Designing a minibinder against cyanobacterial alkyl hydroperoxide reductase E

Target sequence: MAIEVGRPAPDFTLDGSQGPVTLSQYRGKNNVLLAFYPGDFTPVCTKELTCFVEDWSKFQGKDTVILGISSGSVDSKSKFAQSLGAQFPLLSDGEKRVAGLYDVSGFLGVARAYFIVDKQGVLRYKHVEALPFFKREDEELLGVLAEL

Starting binder: HESREERAERRRYLRRVIRKFGEMLVDAREWYEKNRGSPEDREGYRRTLRDNTILFVRRARELQ

Here is the predicted structure of the unmutated complex.
Amino acid sequence: MAIEVGRPAPDFTLDGSQGPVTLSQYRGKNNVLLAFYPGDFTPVCTKELTCFVEDWSKFQGKDTVILGISSGSVDSKSKFAQSLGAQFPLLSDGEKRVAGLYDVSGFLGVARAYFIVDKQGVLRYKHVEALPFFKREDEELLGVLAEL
Amino acid sequence: HESREERAERRRYLRRVIRKFGEMLVDAREWYEKNRGSPEDREGYRRTLRDNTILFVRRARELQ
């Protein structure tokens, strides 16, 4: 079934930099920004996640948690999160099952992609980058969250 | 045959692709100058740059 704005976001559980996270644990509590990224310690991914760290208080101000998702190991996620100073989890999707659920597989692996899930677990925003060196700016994502 | 409007959009998109690739190279240079990561991380970094460059060249040729 296709991932579509206005429908429930598929649930999942992944281990990561802060232990296991289940998407549905945020229902009734937070909006969730799902940020799929191609890999740890790469130029665009490092820049993207650093911007999220810098804007963390703005995301918190919109009741929003950030979940970064890529295929590397839990150990890699822990090291990457530590190097960034990230207060949000980086999740290990080693078998790319969750990337498959969200239809974000790309030619060279997982595409960079963004999904915003509201407090009712409904998908409100979806964007998949056509090229691995494209990314969204925080202002666009915060703008979507302001309308929830 | 491609319309005039379609050609203009293709050229605008090509300029965006070039700009975003250049931004990635700047970010990569800054990361590299800070000497971050293990030898394994640095090797993965080089391979990522090579793969993205291959994709960039291929995509730019398609859009010309």
């Amino acid at each position: 079934m296709a991932i579509e704005v206005g429908r429930p976001a598929p649930d999942f559980t992944l281990d990561g930099s802060q232990g296991p996270v289940t998407l549905s644990q945020y229902r009734g509590k937070n909006n969730v920004l799902l940020a799929f990224y191609p890999g740890d310690f790469t130029p665009v991914c490092t820049k993207e996640l650093t911007c999220f760290v810098e804007d963390w208080s703005k995301f918190q101000g919109k009741d929003t948690v950030i979940l970064g998702i890529s295929s590397g190991s839990v150990d890699s996620k822990s090291k990457f999160a530590q190097s960034l100073g990230a207060q949000f989890p980086l999740l290990s999707d080693g078998e790319k099952r969750v990337a498959g659920l969200y239809d974000v597989s790309g030619f060279l692996g997982v595409a960079r992609a963004y999904f915003i899930v509201d407090k009712q677990g409904v998908l409100r925003y979806k964007h998949v980058e056509a090229l691995p060196f494209f990314k969204r700016e925080d202002e666009e994502l915060l703008g979507v969250l302001a309308e929830l | 045959h491609e319309s005039r409007e379609e050609r203009a959009e293709r050229r605008r998109y090509l300029r965006r692709v070039i700009r975003k690739f250049g931004e990635m190279l700047v970010d990569a240079r800054e990361w590299y100058e800070k000497n971050r990561g293990s030898p394994e991380d640095r090797e993965g970094y080089r391979r990522t740059l090579r793969d993205n460059t291959i994709l960039f060249v291929r995509r730019a040729r398609e859009l010309q």

All structures, like the effects attributed to each sequence change, were computed rather than measured.

1. Given Phe21→Leu + Thr48→Ser, predicted binding dropped sharply from that of the starting design, the first incumbent. On the binder's first helix, Phe21 had rested against target Phe133; on its second, Thr48 had met target Thr42 and Pro43. Both substitutions removed nonpolar surface, a possible reason why the candidate could not be placed reliably on the target.

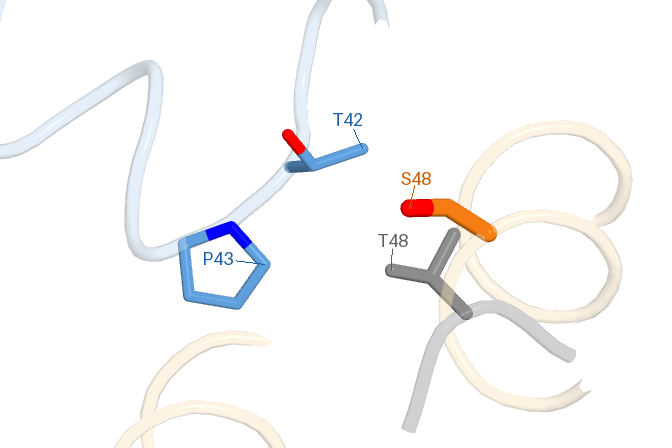
Thr48→Ser near target Thr42 and Pro43, with the old side chain in gray, the new one in orange and target residues in blue. These views use one predicted model apiece and draw its polar contacts as dashes; the discussion ignores those that don't recur across predictions.

2. With the incumbent as baseline, Phe56→Gly greatly lowered predicted affinity. Phe56, on the second helix, had also lain against target Phe133, and no dependable binding mode remained without it. Glycine both deletes the ring and tends to destabilize helices, so the cost may have involved the fold as well as the contact.

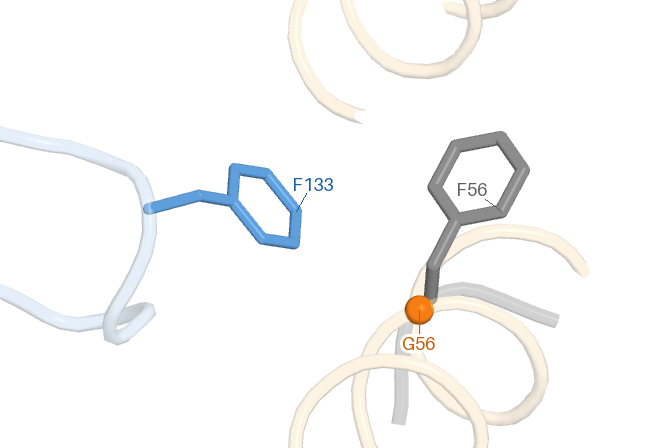
Phe56→Gly near target Phe133.

3. The binder bearing Arg36→Lys + Tyr45→Glu was predicted to underperform the incumbent badly. Arg36, in the binder's loop, had only grazed target Thr46, whereas Tyr45 on the second helix had covered target Thr42 and Pro43. Replacing that ring with a charge seemed the likelier problem, but the new complex was too uncertain to tell.

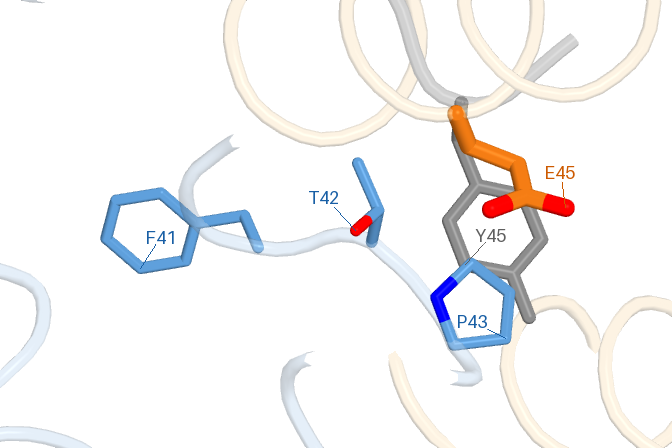
Tyr45→Glu near target Phe41, Thr42 and Pro43.

4. For Val17→Ile + Asp51→Gly, the forecast was that binding deteriorated severely. Val17, on the first helix, had nestled against target Leu131 and Phe133, while Asp51, on the second, had skimmed target Leu108. No convincing arrangement emerged. Crowding by isoleucine or a helix loosened by glycine could each have been responsible.

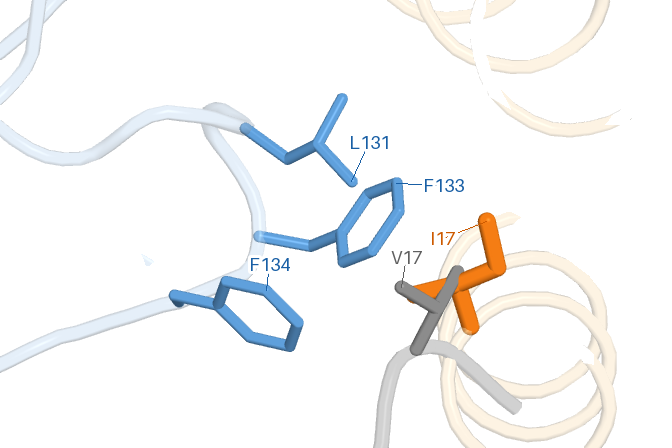
Val17→Ile near target Leu131, Phe133 and Phe134.

5. Given Asp27→Glu + Phe56→Tyr, modelled binding fell steeply. Asp27, on the first helix, had adjoined target Lys47, and Phe56 had met target Phe133. Though chemically conservative, the pair left the binder without a well-defined position. A tyrosine hydroxyl may have been awkward in nonpolar surroundings, but its effect was not separated from that of the longer acid.

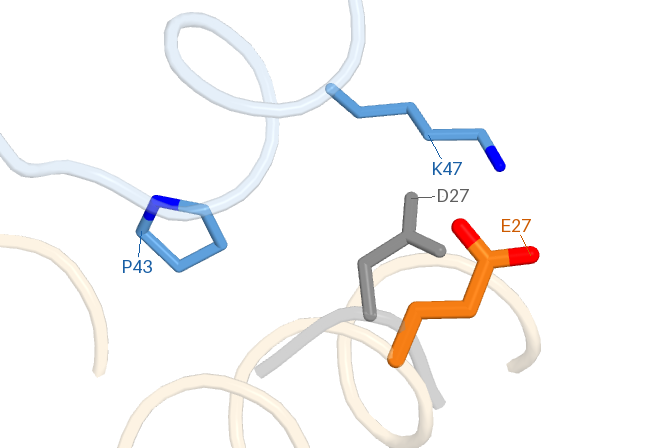
Asp27→Glu, superposed on the earlier design's pose, near target Pro43 and Lys47.

6. Relative to the incumbent, Leu49→Gln + Leu55→Phe lowered expected affinity by a wide margin. Both sites lay on the second helix, where Leu49 had brushed target Pro43 and Leu55 had fitted against target Phe107, Leu108 and Pro132. The candidate found no trustworthy placement, perhaps because the ring was too bulky or because glutamine weakened the binder's own packing.

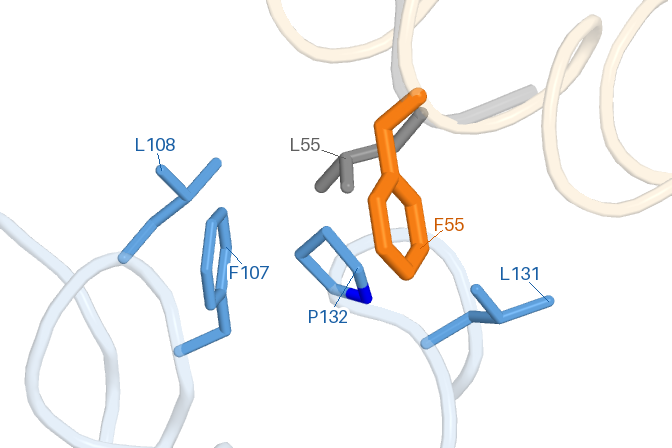
Leu55→Phe, superposed on the earlier design's pose, near target Phe107, Leu108, Leu131 and Pro132.

7. The candidate carrying Tyr13→Phe + Lys20→Glu underperformed the incumbent in the prediction. On the first helix, Tyr13 had touched target Phe134, and Lys20 had stretched along target Phe133 and Phe134. The new geometry was unresolved. Lysine's long hydrocarbon stem can suit aromatic neighbors, and the shorter, negative glutamate may have served less well.

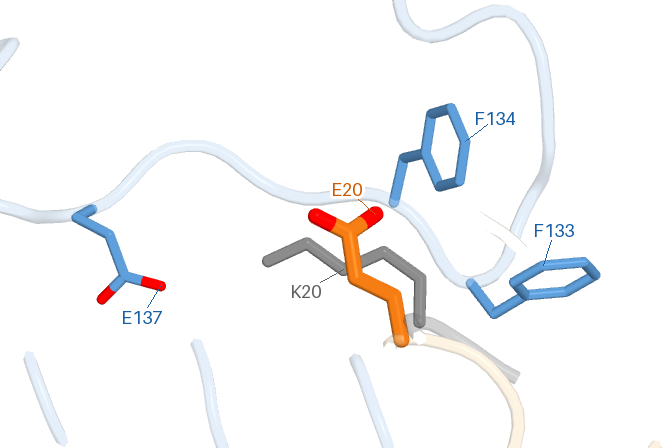
Lys20→Glu, superposed on the earlier design's pose, near target Phe133, Phe134 and Glu137.

8. The verdict on Val17→Arg + Arg59→Glu was a large deterioration in predicted binding. Both Val17 and the second helix's Arg59 had contacted target Leu131. Putting a bulky charge in valine's nonpolar site while reversing the charge beside it plausibly disrupted this patch, though no reliable complex was available to show how.

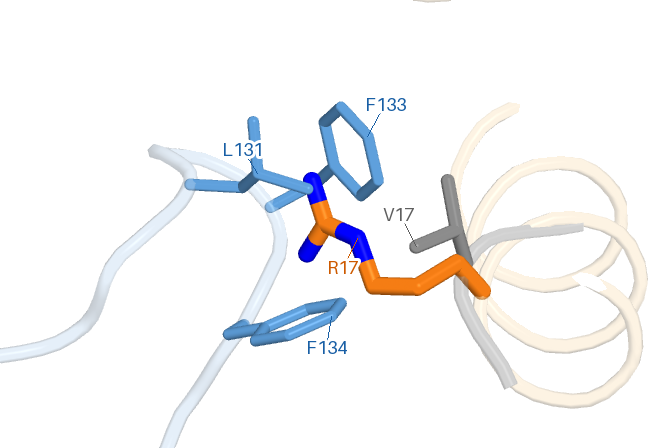
Val17→Arg, superposed on the earlier design's pose, near target Leu131, Phe133 and Phe134.

9. Given Asp41→Ala + Thr48→Glu, predicted binding rose greatly, and this candidate became the incumbent. Glu48 kept threonine's contacts with target Thr42 and Pro43, reached Val44, and formed hydrogen bonds to Thr42 and the Val44 backbone. Target Val44 lies near the start of a helix, where free backbone amides commonly welcome a carboxylate. Ala41, on the second helix, retained little of aspartate's contact with target Phe41. Elsewhere, binder Trp31 gained target Thr42, while binder Asp27 and Asn52 lost packing with target Lys47 and Pro132, respectively. The new hydrogen bonds were the most plausible source of the gain, although neither substitution was tested alone.

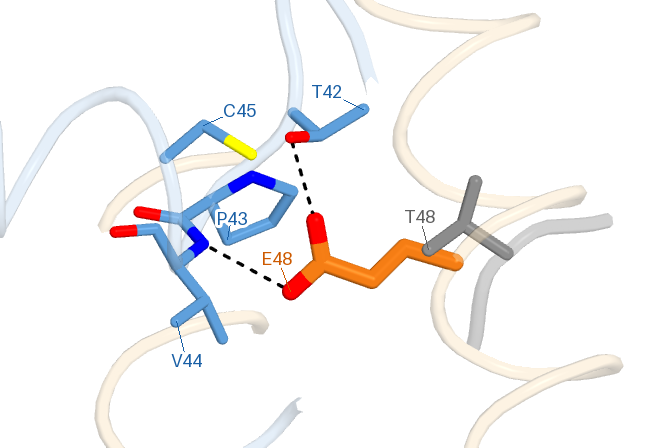
Thr48→Glu near target Thr42, Pro43, Val44 and Cys45.

10. Against this new baseline, Tyr45→Gly + Glu48→Gln lowered computed affinity. Gln48 preserved glutamate's hydrogen bonds and packing, and Gly45, like the incumbent's tyrosine, made only glancing contact with target Phe41 and Pro43. The contacts thus did not explain the decline. Neutralizing residue 48 or weakening the helix with glycine might have done so.

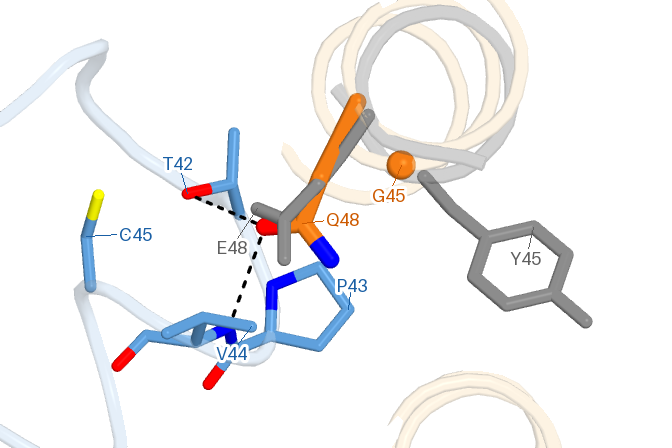
Glu48→Gln + Tyr45→Gly near target Thr42, Pro43, Val44 and Cys45.

11. The binder bearing Tyr45→Leu + Arg47→Glu was expected to underperform the incumbent. Leu45 sat more firmly against target Pro43 than tyrosine had, but Glu47, on the second helix, lost arginine's faint contacts with target Asp40 and Thr42. Reversing a charge near Asp40 may have been unfavorable, or the tyrosine may have mattered in ways its contacts did not reveal.

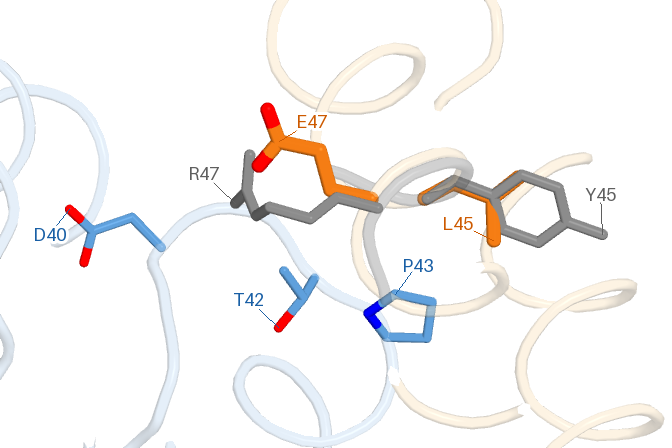
Tyr45→Leu + Arg47→Glu near target Asp40, Thr42 and Pro43.

12. The result for Lys20→Tyr was that modelled binding deteriorated. Tyrosine met the same target rings, Phe133 and Phe134, and binder Asn52 even regained target Pro132, so no lost contact accounted for it. Together with the earlier glutamate variant, this suggested that lysine's positive charge or flexible reach was useful here.

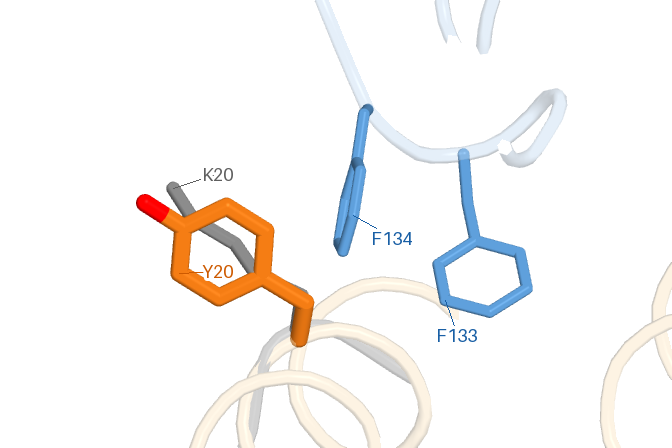
Lys20→Tyr near target Phe133 and Phe134.

13. Given Met24→Tyr, predicted binding rose, and the substitution was carried forward. In the incumbent, this first-helix methionine had contacted only target Phe133, whereas tyrosine spanned Phe133 and Val44. The ring probably helped by bridging two nonpolar parts of the site. Neighboring contacts shifted: binder Leu55 gained target Val110, binder Asp51 and Leu55 lost target Leu108, and binder Val17 lost target Phe133.

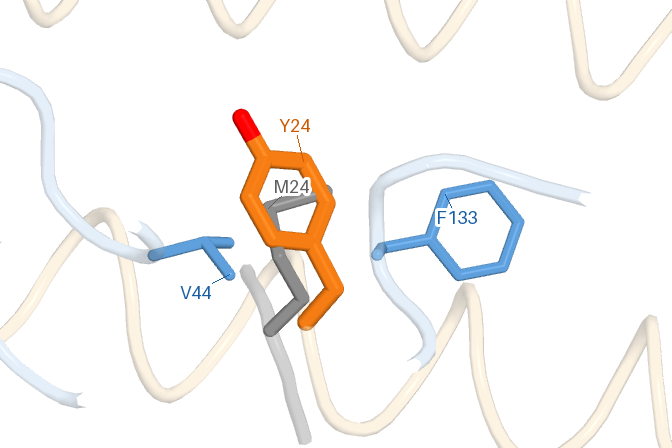
Met24→Tyr near target Val44 and Phe133.

14. With the Tyr24 incumbent as baseline, Asp27→Gln + Phe56→Gln sharply lowered predicted affinity. Asp27's salt bridge to target Lys47 became a hydrogen bond from neutral glutamine. Gln56 still touched target Phe133, but offered a polar amide in place of a ring. Binder Asp51 and Leu55 recovered target Leu108, and Leu55 lost target Val110. Both substitutions kept their partners with apparently less suitable chemistry, and either could have dominated.

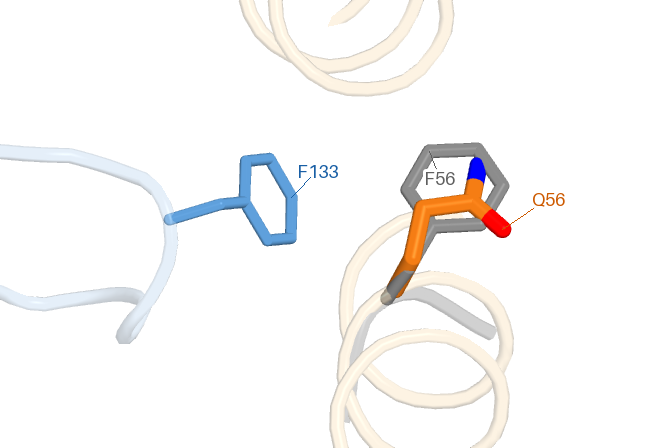
Phe56→Gln near target Phe133.

15. The candidate bearing Trp31→Phe + Leu55→Ala outperformed the incumbent in the prediction and replaced it. Phe31, on the first helix, kept target Thr42, Pro43 and Thr46 but relinquished Phe41. Ala55 kept target Pro132 but gave up Phe107 and Val110, and binder Ile54 lost target Leu108. Meanwhile binder Val17, Asp27 and Asn52 regained packing against target Phe133, Lys47 and Pro132, respectively. One or both smaller side chains may have let the helices seat better.

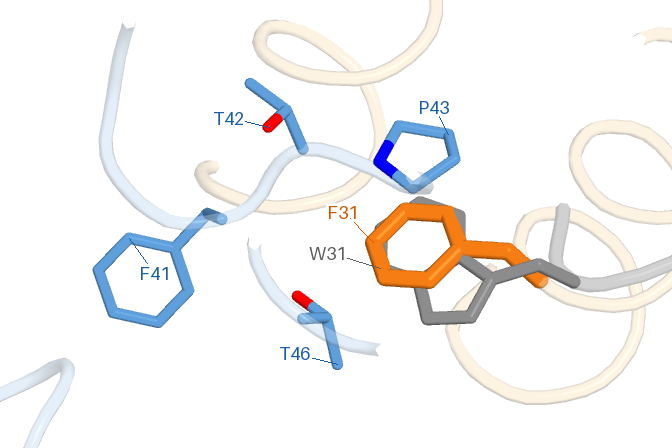
Trp31→Phe near target Phe41, Thr42, Pro43 and Thr46.

16. For Arg59→Ala, the conclusion was that predicted binding held roughly steady, and the incumbent was retained. Alanine still contacted target Leu131, which implied that arginine's charge and long reach added little at this site.

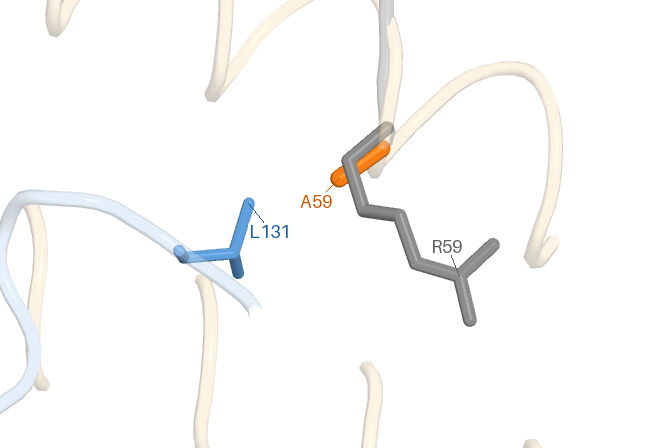
Arg59→Ala near target Leu131.

17. Given Asn52→Arg + Ala55→Leu, expected binding dropped heavily. Arg52, on the second helix, kept asparagine's contacts with target Pro132 and Phe133, and Leu55 added target Phe107 to Pro132. However, binder Glu48 lost both its packing and its backbone hydrogen bond with target Val44, and binder Arg58 lost target Phe107. The added bulk may have shifted the second helix away from its polar anchor.

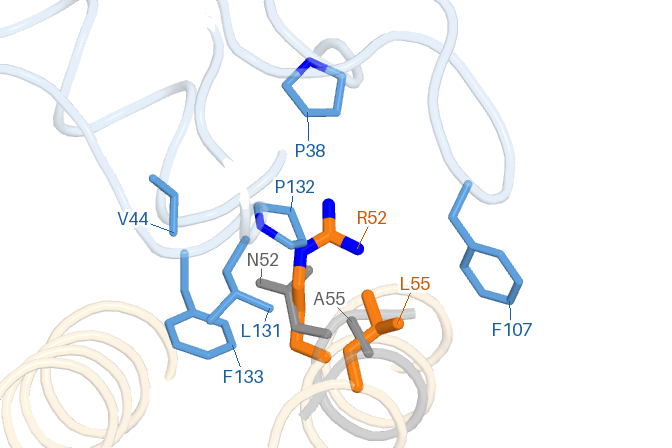
Asn52→Arg + Ala55→Leu near target Pro38, Val44, Phe107, Leu131, Pro132 and Phe133.

The best design overall was candidate 15, which carried Met24→Tyr + Trp31→Phe + Asp41→Ala + Thr48→Glu + Leu55→Ala. Its interface was modelled with confidence, and it was predicted to bind far better than the starting design.

Final binder: HESREERAERRRYLRRVIRKFGEYLVDAREFYEKNRGSPEAREGYRRELRDNTIAFVRRARELQ

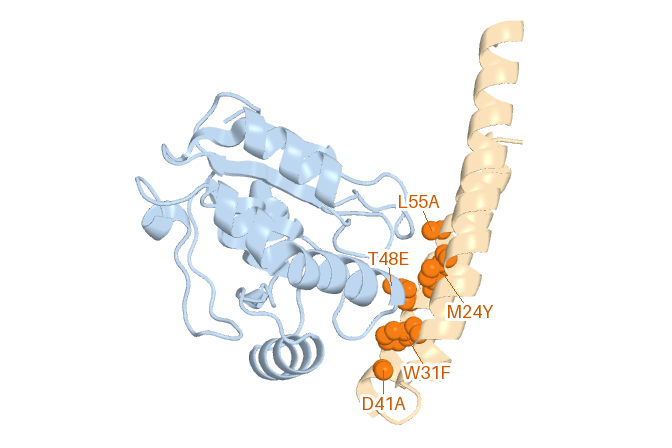
The final complex, with the target in pale blue, the binder in pale orange and side chains that differ from the start as orange spheres.

The predictions favored a binder that engaged two main target patches. Around target Phe133, they favored a largely nonpolar cradle of binder Val17, Phe21 and Phe56, with Lys20 lying along target Phe133 and Phe134 and Tyr13 meeting Phe134. At target Thr42, Pro43 and Val44, they favored binder Glu48 as a hydrogen-bonding anchor, with Phe31 alongside and Tyr24 bridging back to target Phe133. Binder Asp27 supplied a countercharge for target Lys47. Near target Pro132, the compact binder residues Asn52 and Ala55 were preferred, while position 59 accepted either arginine or alanine.

The predictions disfavored removing the ring at binder position 56 and placing tyrosine at position 20, both tested singly. Evidence from paired substitutions also argued, less firmly, against polar groups at 56, glycine within the helices, charge reversal at 20 or 47, replacement of Tyr45, and added bulk at 17, 52 or 55.